# Antibody Fv substitutions against a Bacillota HMA domain-containing protein

The binder covered an arginine-rich surface of an HMA domain-containing protein from Bacillota, running from a group of strands across a short loop to neighboring helices. All structures and binding effects described here were computed, not measured.

Target sequence: MMIPVSKWDFIMKAVSVRSYLPGRIRLQSNRLVNNKSLSAQVYQYISSYKEIDTVEVNTVTGSVLLMYKPQILRSNRELAEIEHYIRTHVERRP

Starting Fv: VH: QITLKESGPTLVKPTQTLTLTCTFSGFSPSIEDYVDSWIRQPPGKALEWLASIFDDDHKNYNPSLKSRLTVTKDTSKNQVVLTMTNMDPVDTATYYCARPLSDMEEYWGQGTLVTVSS VL: DIQMTQSPSSLSTSVGDRVTITCRASQDIRYDIAWYQQKPGKAPKLLIYDASKLQSGVASRFSGSGSGTDFTFTISSLQPEDVATYFCQQFSFSSMTFGQGTKLEIK

Here is the predicted structure of the unmutated complex.
Amino acid sequence: MMIPVSKWDFIMKAVSVRSYLPGRIRLQSNRLVNNKSLSAQVYQYISSYKEIDTVEVNTVTGSVLLMYKPQILRSNRELAEIEHYIRTHVERRP
Amino acid sequence: QITLKESGPTLVKPTQTLTLTCTFSGFSPSIEDYVDSWIRQPPGKALEWLASIFDDDHKNYNPSLKSRLTVTKDTSKNQVVLTMTNMDPVDTATYYCARPLSDMEEYWGQGTLVTVSS
Amino acid sequence: DIQMTQSPSSLSTSVGDRVTITCRASQDIRYDIAWYQQKPGKAPKLLIYDASKLQSGVASRFSGSGSGTDFTFTISSLQPEDVATYFCQQFSFSSMTFGQGTKLEIK
């Protein structure tokens, strides 16, 4: 098992994983609610990856939606490890 | 008790449009981040995915059938509706609705056999 | 577009025997595979997900293994109630693909 040491490590500690499907991920953070500045930074950082097709940040709900083609995302080793981490940390919702 | 049930015609003539409804019961009204799918199985053959619709209304279709398929939902009725145009005898199959990999487990309806013949 | 090639198409063996069914994906799908059991007239029942994880309520004689493109489903000791057709399935946000199935019978 590899311990993540990237900027993603900090991001993943600040969010919960709401849902995972190969090709579609939804993350949640209360820090994004009504926070246009942070939401724009998150959007720009995640959008900088060519392997990610769609990024949507919702400042009302604090959610981040990611869509991608699994085969393409997994060709980037860093993103593949992050996707695997996300898959194993999906939180149940009451 | 969580259940899914397919309803619609069991006999359709060639060229007609099939409309099937899946009714969901027993799910929490606050459920988010789910996907509902339509899958069919011709007698004695493999399962074939048709279409999926997400809670946020995003839709995906089997590319080989996309021009004939429409999936919609009515959240107020807890229903998902599949429409398939220009039916042909080769479309004879059992049609299932399913909520795969939902919060706690995967759910399938019992299926409905649709026969396409003149 | 991902194709799942399953083998064998049918298998006849004895109670107590070990059963092995394989699937090959046309592309690397890591471990995005599930295995289903289907009895006549019934909807498929999920047995294994994420290549090797046993679904809740499923007997421990069922198992799965593999990653990448080659996957194996195993019944460690066949029971009479295991007579069914078994399918592998790949899934993603954009699509689902099923193997052709393996019809399992008892001699």

Numbering is sequential along each chain and follows no antibody scheme. Binder residues are labelled heavy or light, and unlabelled residues belong to the target.

In the starting model, acidic residues of CDR-H1 and CDR-H2 faced R18, R24 and R26 on the strands. CDR-L3 covered the loop at P22 and G23, while CDR-L1 reached R74, E83, H84 and R87 on the helices. Each mutant was made from, and compared with, the best design so far, called the template.

## Light F93V

Light F93V was introduced in CDR-L3, and the predicted outcome was a large improvement in binding. The phenylalanine had rested against G23, R24 and M67. Valine kept G23 and R24, exchanged M67 for L21, and preserved the main-chain hydrogen bond with P22.

Nearby, heavy F54 took up contact with M67, heavy D55 formed a salt bridge with R24, and heavy D33 settled against R26. The smaller side chain may have made room for the heavy chain to engage the strands. This mutant became the template.

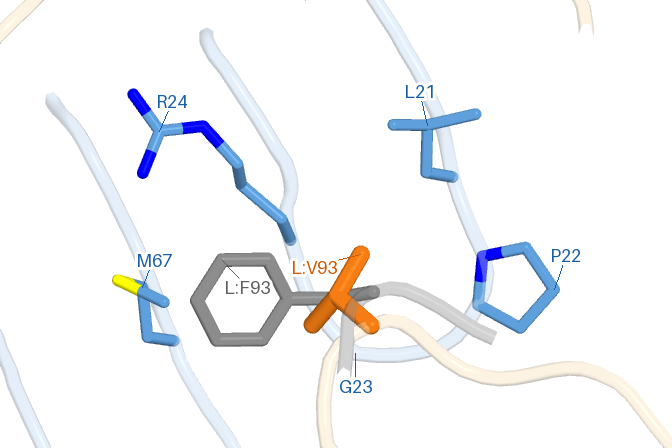
Light F93V, with the old side chain in gray, the new one in orange, and target L21, P22, G23, R24 and M67 in blue. Here and below, any dashes link polar atoms that lie close in one sampled model; the text goes by what most predictions agree on, which may be fewer bonds.

## Heavy F54L

The binder with heavy F54L was predicted to underperform the template by a wide margin. The CDR-H2 phenylalanine had touched both R24 and M67, whereas leucine reached only R24. Heavy D33 also lost its salt bridge with R18 and gained one with R24. Leucine probably gave up the ring's broad packing surface without offering the arginine a polar partner in return. The substitution was dropped.

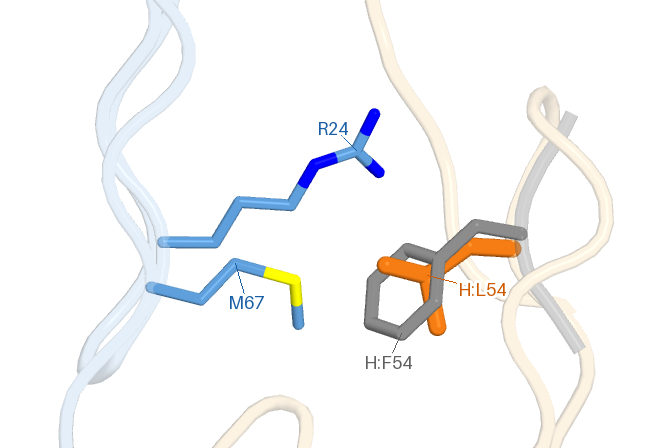
Heavy F54L beside target R24 and M67.

## Heavy M104G

Judged against the template, heavy M104G conferred greatly diminished predicted binding. This CDR-H3 methionine had only grazed R92, and the glycine mutant could not be placed reliably on the target. So marginal a contact did not explain the result, although glycine may have loosened the loop or removed internal packing. Methionine was retained.

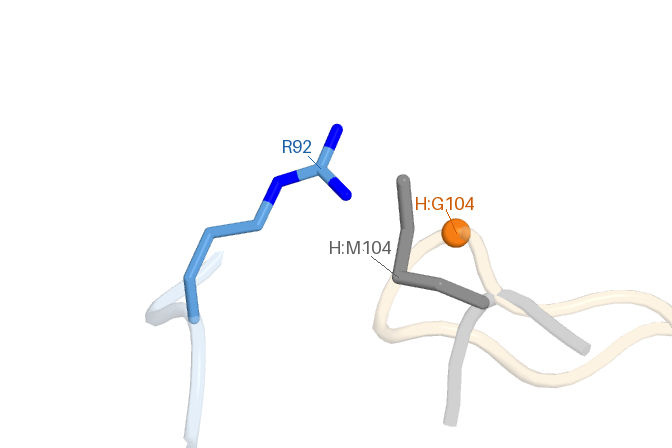
Heavy M104G with target R92.

## Light Y31K

Light Y31K was made in CDR-L1, and computed binding declined sharply. Tyrosine had hydrogen-bonded to H84 and lain against both H84 and R87, while lysine made only glancing contact with R87. Replacing an aromatic surface with a positive charge beside that arginine was a plausible cause. The hydrogen bond from light R30 to Y20 also disappeared. The template was unchanged.

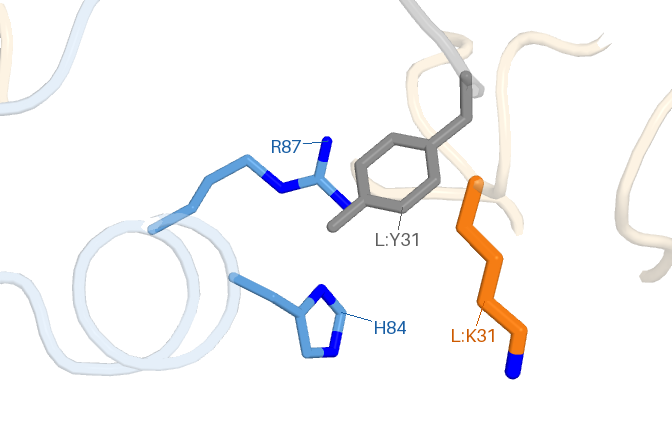
Light Y31K beside target H84 and R87.

## Heavy F54D

The binder with heavy F54D was predicted to outbind the template. Aspartate lost the phenylalanine's contact with M67 but stayed against R24 and added a salt bridge to it. Heavy D33 also paired with R24 and heavy V35 met L21, while light D32 lost its salt bridge with R87.

Leucine and aspartate had both given up M67, so their opposite outcomes suggested that a charge complementary to R24 more than repaid the loss of the ring. This mutant became the template, carrying light F93V with it.

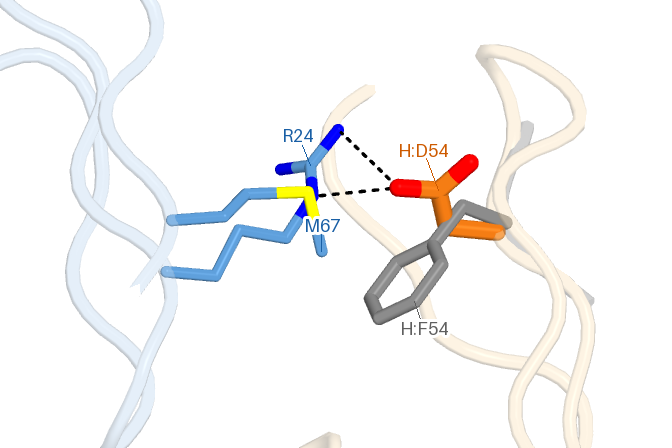
Heavy F54D with target R24 and M67.

## Light R30S

Relative to the new template, light R30S conferred essentially no change in modelled binding. The CDR-L1 arginine had formed a salt bridge with E83 and a hydrogen bond with Y20, but it also lay against the like-charged R74. Serine only brushed R74 and R87. Light D32 regained its salt bridge with R87, and light Y31 lost H84. Relief of repulsion and the restored pairing may have offset the losses. Serine was not carried forward.

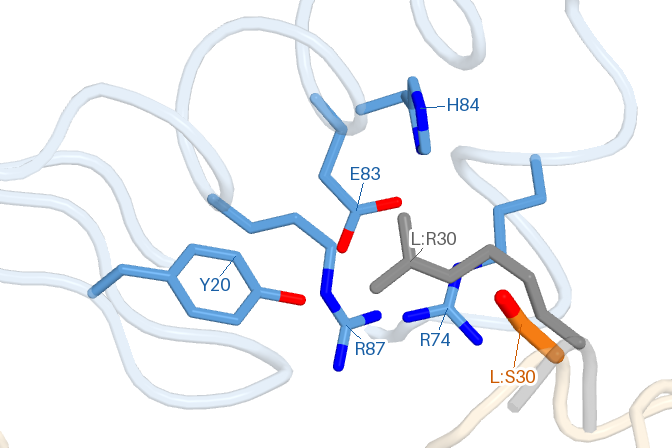
Light R30S among target Y20, R74, E83, H84 and R87.

## Light I29F

Light I29F was introduced in CDR-L1, and predicted binding stayed about the same. Isoleucine and phenylalanine each hydrogen-bonded to R74 through the backbone, which probably explained the tolerance for a larger side chain. Neighboring contacts shifted: light I2 left Q71, and light R30 hydrogen-bonded to the backbone of A80 instead of to Y20. The template kept isoleucine.

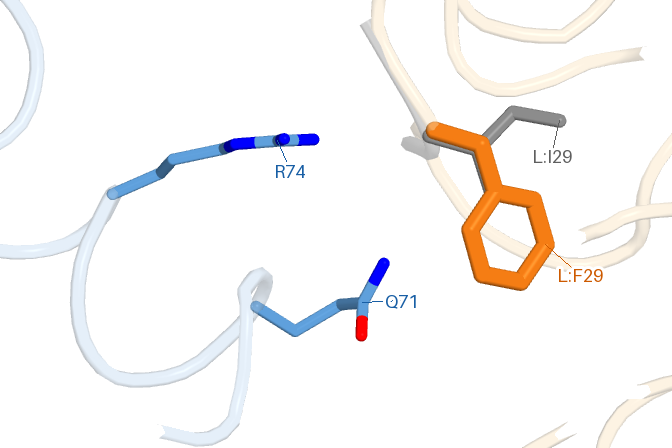
Light I29F beside target Q71 and R74.

## Heavy D56Y

The heavy D56Y mutant fell far short of the template in computed binding. The CDR-H2 aspartate had formed salt bridges with R24 and R26, whereas tyrosine merely leaned on R26. A neutral ring apparently could not replace a carboxylate at this concentration of positive charge. The substitution was set aside.

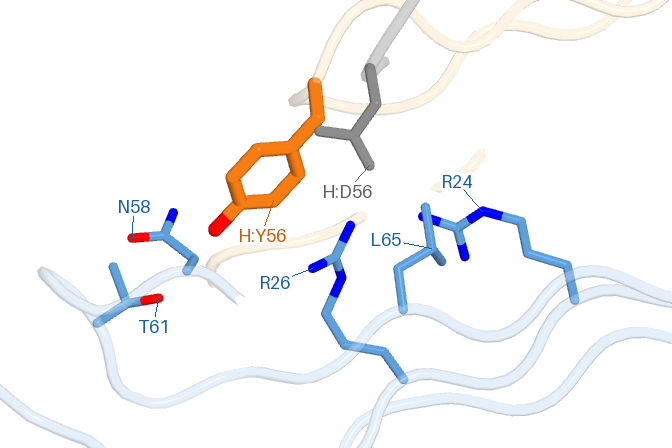
Heavy D56Y with target R24, R26, N58, T61 and L65.

## Light S92V

Compared with the template, light S92V brought no appreciable change in predicted binding. Like serine, valine sat against P22 and P70, suggesting that this CDR-L3 position could house a small side chain with or without a hydroxyl. Serine stayed in the template.

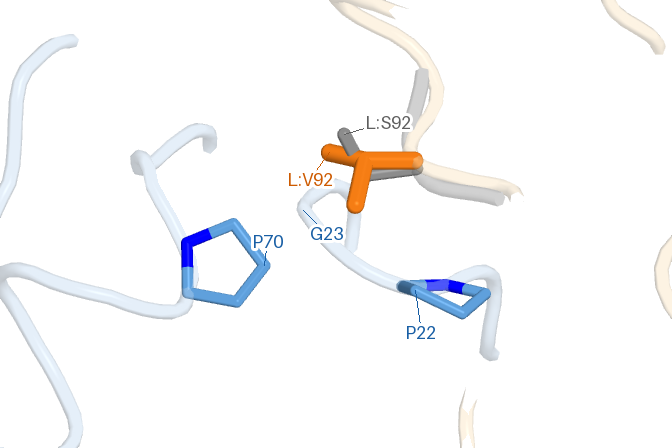
Light S92V beside target P22, G23 and P70.

## Light R30G

Light R30G removed the side chain altogether, and modelled binding was about unchanged. The arginine's bonds to Y20 and E83 vanished, leaving only faint contact with R74. As with serine, light D32 recovered R87 and light Y31 lost H84. The arginine seemed to contribute little on balance, but the template remained as it was.

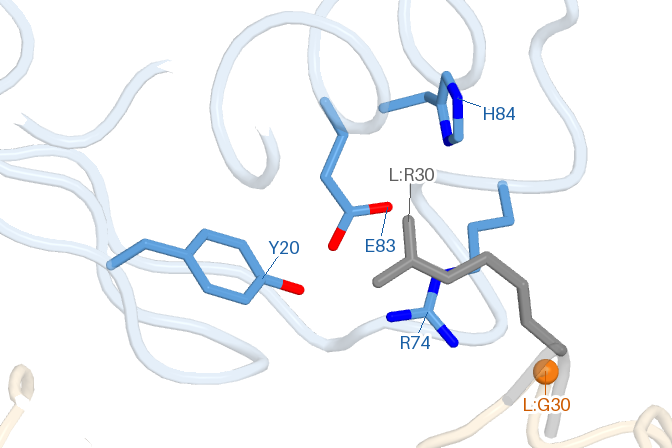
Light R30G with target Y20, R74, E83 and H84.

## Light R30Q

The binder with light R30Q was predicted to roughly match the template. Glutamine stayed against R74 without the arginine's positive charge, and it hydrogen-bonded to R87 while giving up Y20 and E83. Light D32 again paired with R87. These exchanges appeared to cancel, and glutamine was not adopted.

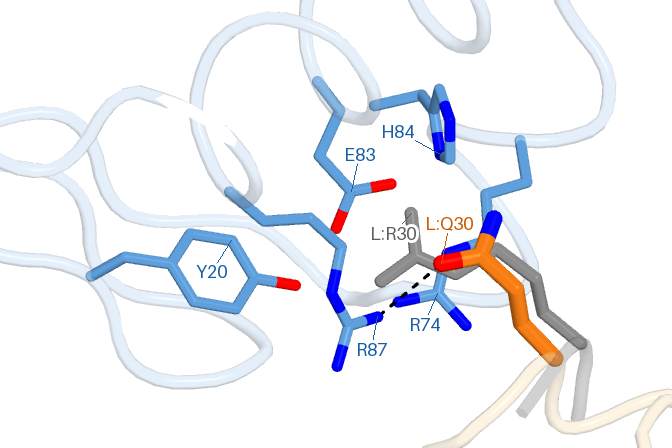
Light R30Q among target Y20, R74, E83, H84 and R87.

## Light I29S

Judged against the template, light I29S made little difference to expected binding. The backbone hydrogen bond to R74 was lost, and serine only skimmed Q71 and R74. Light Y31 also parted from H84. Neither interaction therefore looked essential. Isoleucine was retained.

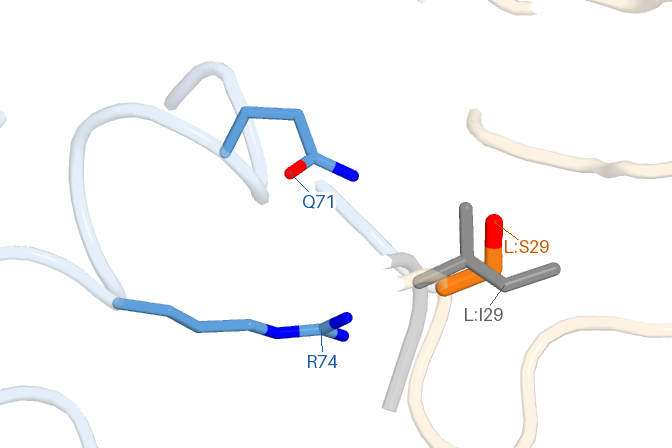
Light I29S beside target Q71 and R74.

## Light F91I

Light F91I was made in CDR-L3, and the computed outcome was a steep decline in binding. Phenylalanine had spanned L21 and P22, but isoleucine touched only P22, and heavy D56 now lay close to the like-charged E56. CDR-L1 contacts with Y20 and H84 were lost too, although light I29S had shed those without penalty. Poorer coverage of the hydrophobic L21 was thus a likelier cause. The template kept phenylalanine.

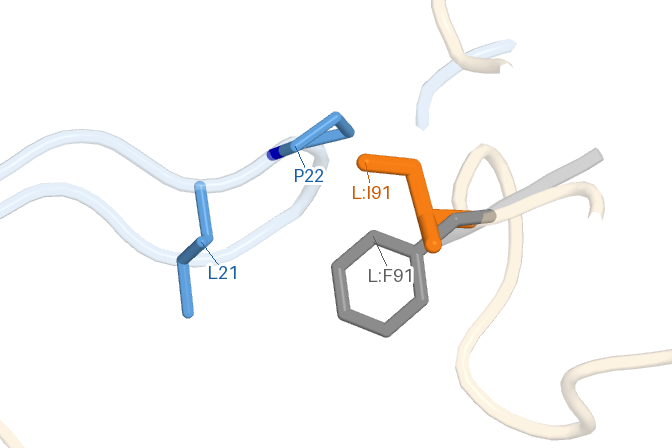
Light F91I with target L21 and P22.

## Light R30N

The light R30N mutant was about level with the template in predicted binding. Asparagine remained against R74 but lacked the arginine's bonds to Y20 and E83. Once more, light D32 regained R87 as light Y31 lost H84, consistent with the same even trade seen for serine, glycine and glutamine. The substitution was not kept.

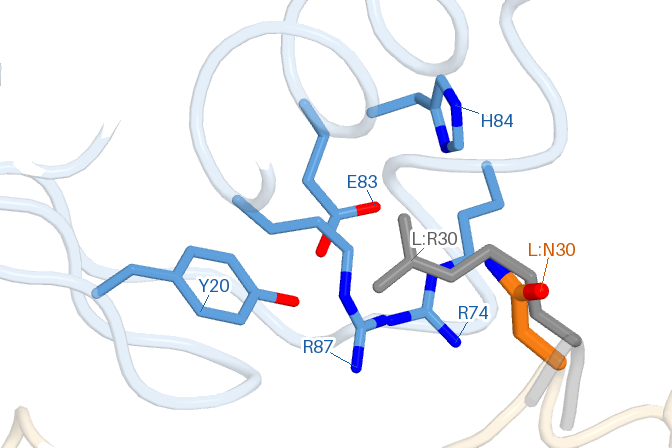
Light R30N among target Y20, R74, E83, H84 and R87.

## Light S92M

Against the template, light S92M conferred much weaker modelled binding. Serine had contacted P22 and P70, whereas methionine lay against P70 and R74. Light D32 also lost P22, light F91 lost L21, and light I2 lost Q71. Since valine had been tolerated, the longer side chain probably pushed its neighbors off the target. The template was unchanged.

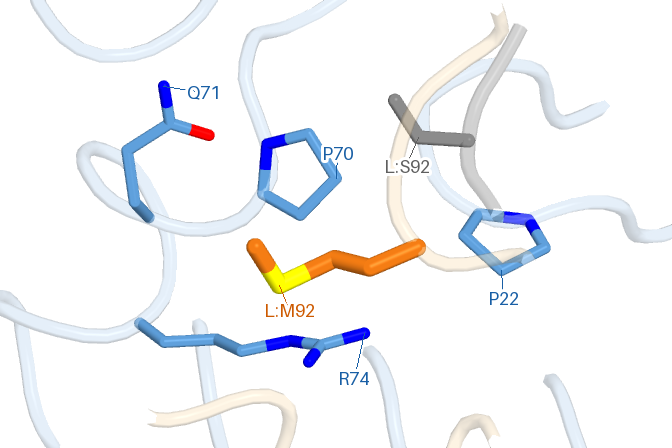
Light S92M beside target P22, P70, Q71 and R74.

## Light F93V/heavy F54D

The best design in the series carried light F93V/heavy F54D. Its predicted binding was far better than that of the starting Fv, and its interface was modelled with confidence.

Final Fv: VH: QITLKESGPTLVKPTQTLTLTCTFSGFSPSIEDYVDSWIRQPPGKALEWLASIDDDDHKNYNPSLKSRLTVTKDTSKNQVVLTMTNMDPVDTATYYCARPLSDMEEYWGQGTLVTVSS VL: DIQMTQSPSSLSTSVGDRVTITCRASQDIRYDIAWYQQKPGKAPKLLIYDASKLQSGVASRFSGSGSGTDFTFTISSLQPEDVATYFCQQFSVSSMTFGQGTKLEIK

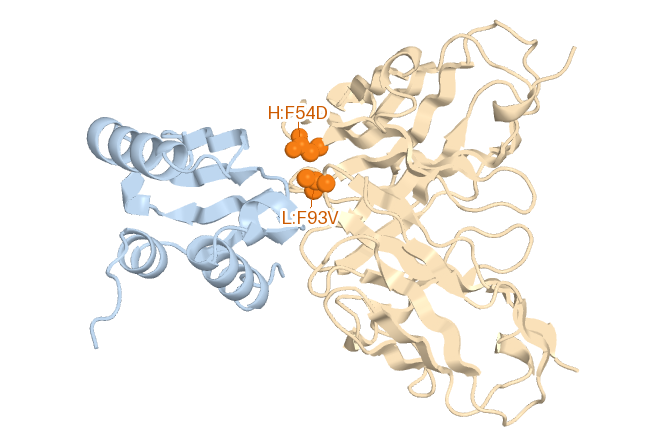
The whole complex, with the target in pale blue, the binder in pale orange, and the light F93V/heavy F54D side chains as orange spheres.

## What the target wants from a binder

On the strands, the predictions favored acidic side chains facing the arginines. Aspartate did best at heavy 54 and 56, supported in the model by heavy E32, D33 and D55, which were not varied. Leucine at heavy 54 and tyrosine at heavy 56 were strongly disfavored.

Around L21, P22 and G23, they favored a close fit: an aromatic ring at light 91, a small residue at light 92, and compact valine at light 93. Extra bulk, whether methionine at light 92 or phenylalanine at light 93, was costly.

Along the helices, light 29 and 30 accepted every replacement tried, while light 31 favored tyrosine over a positive lysine beside R87. The predictions also favored keeping methionine and avoiding glycine at heavy 104, despite that residue's modest direct contact with the target.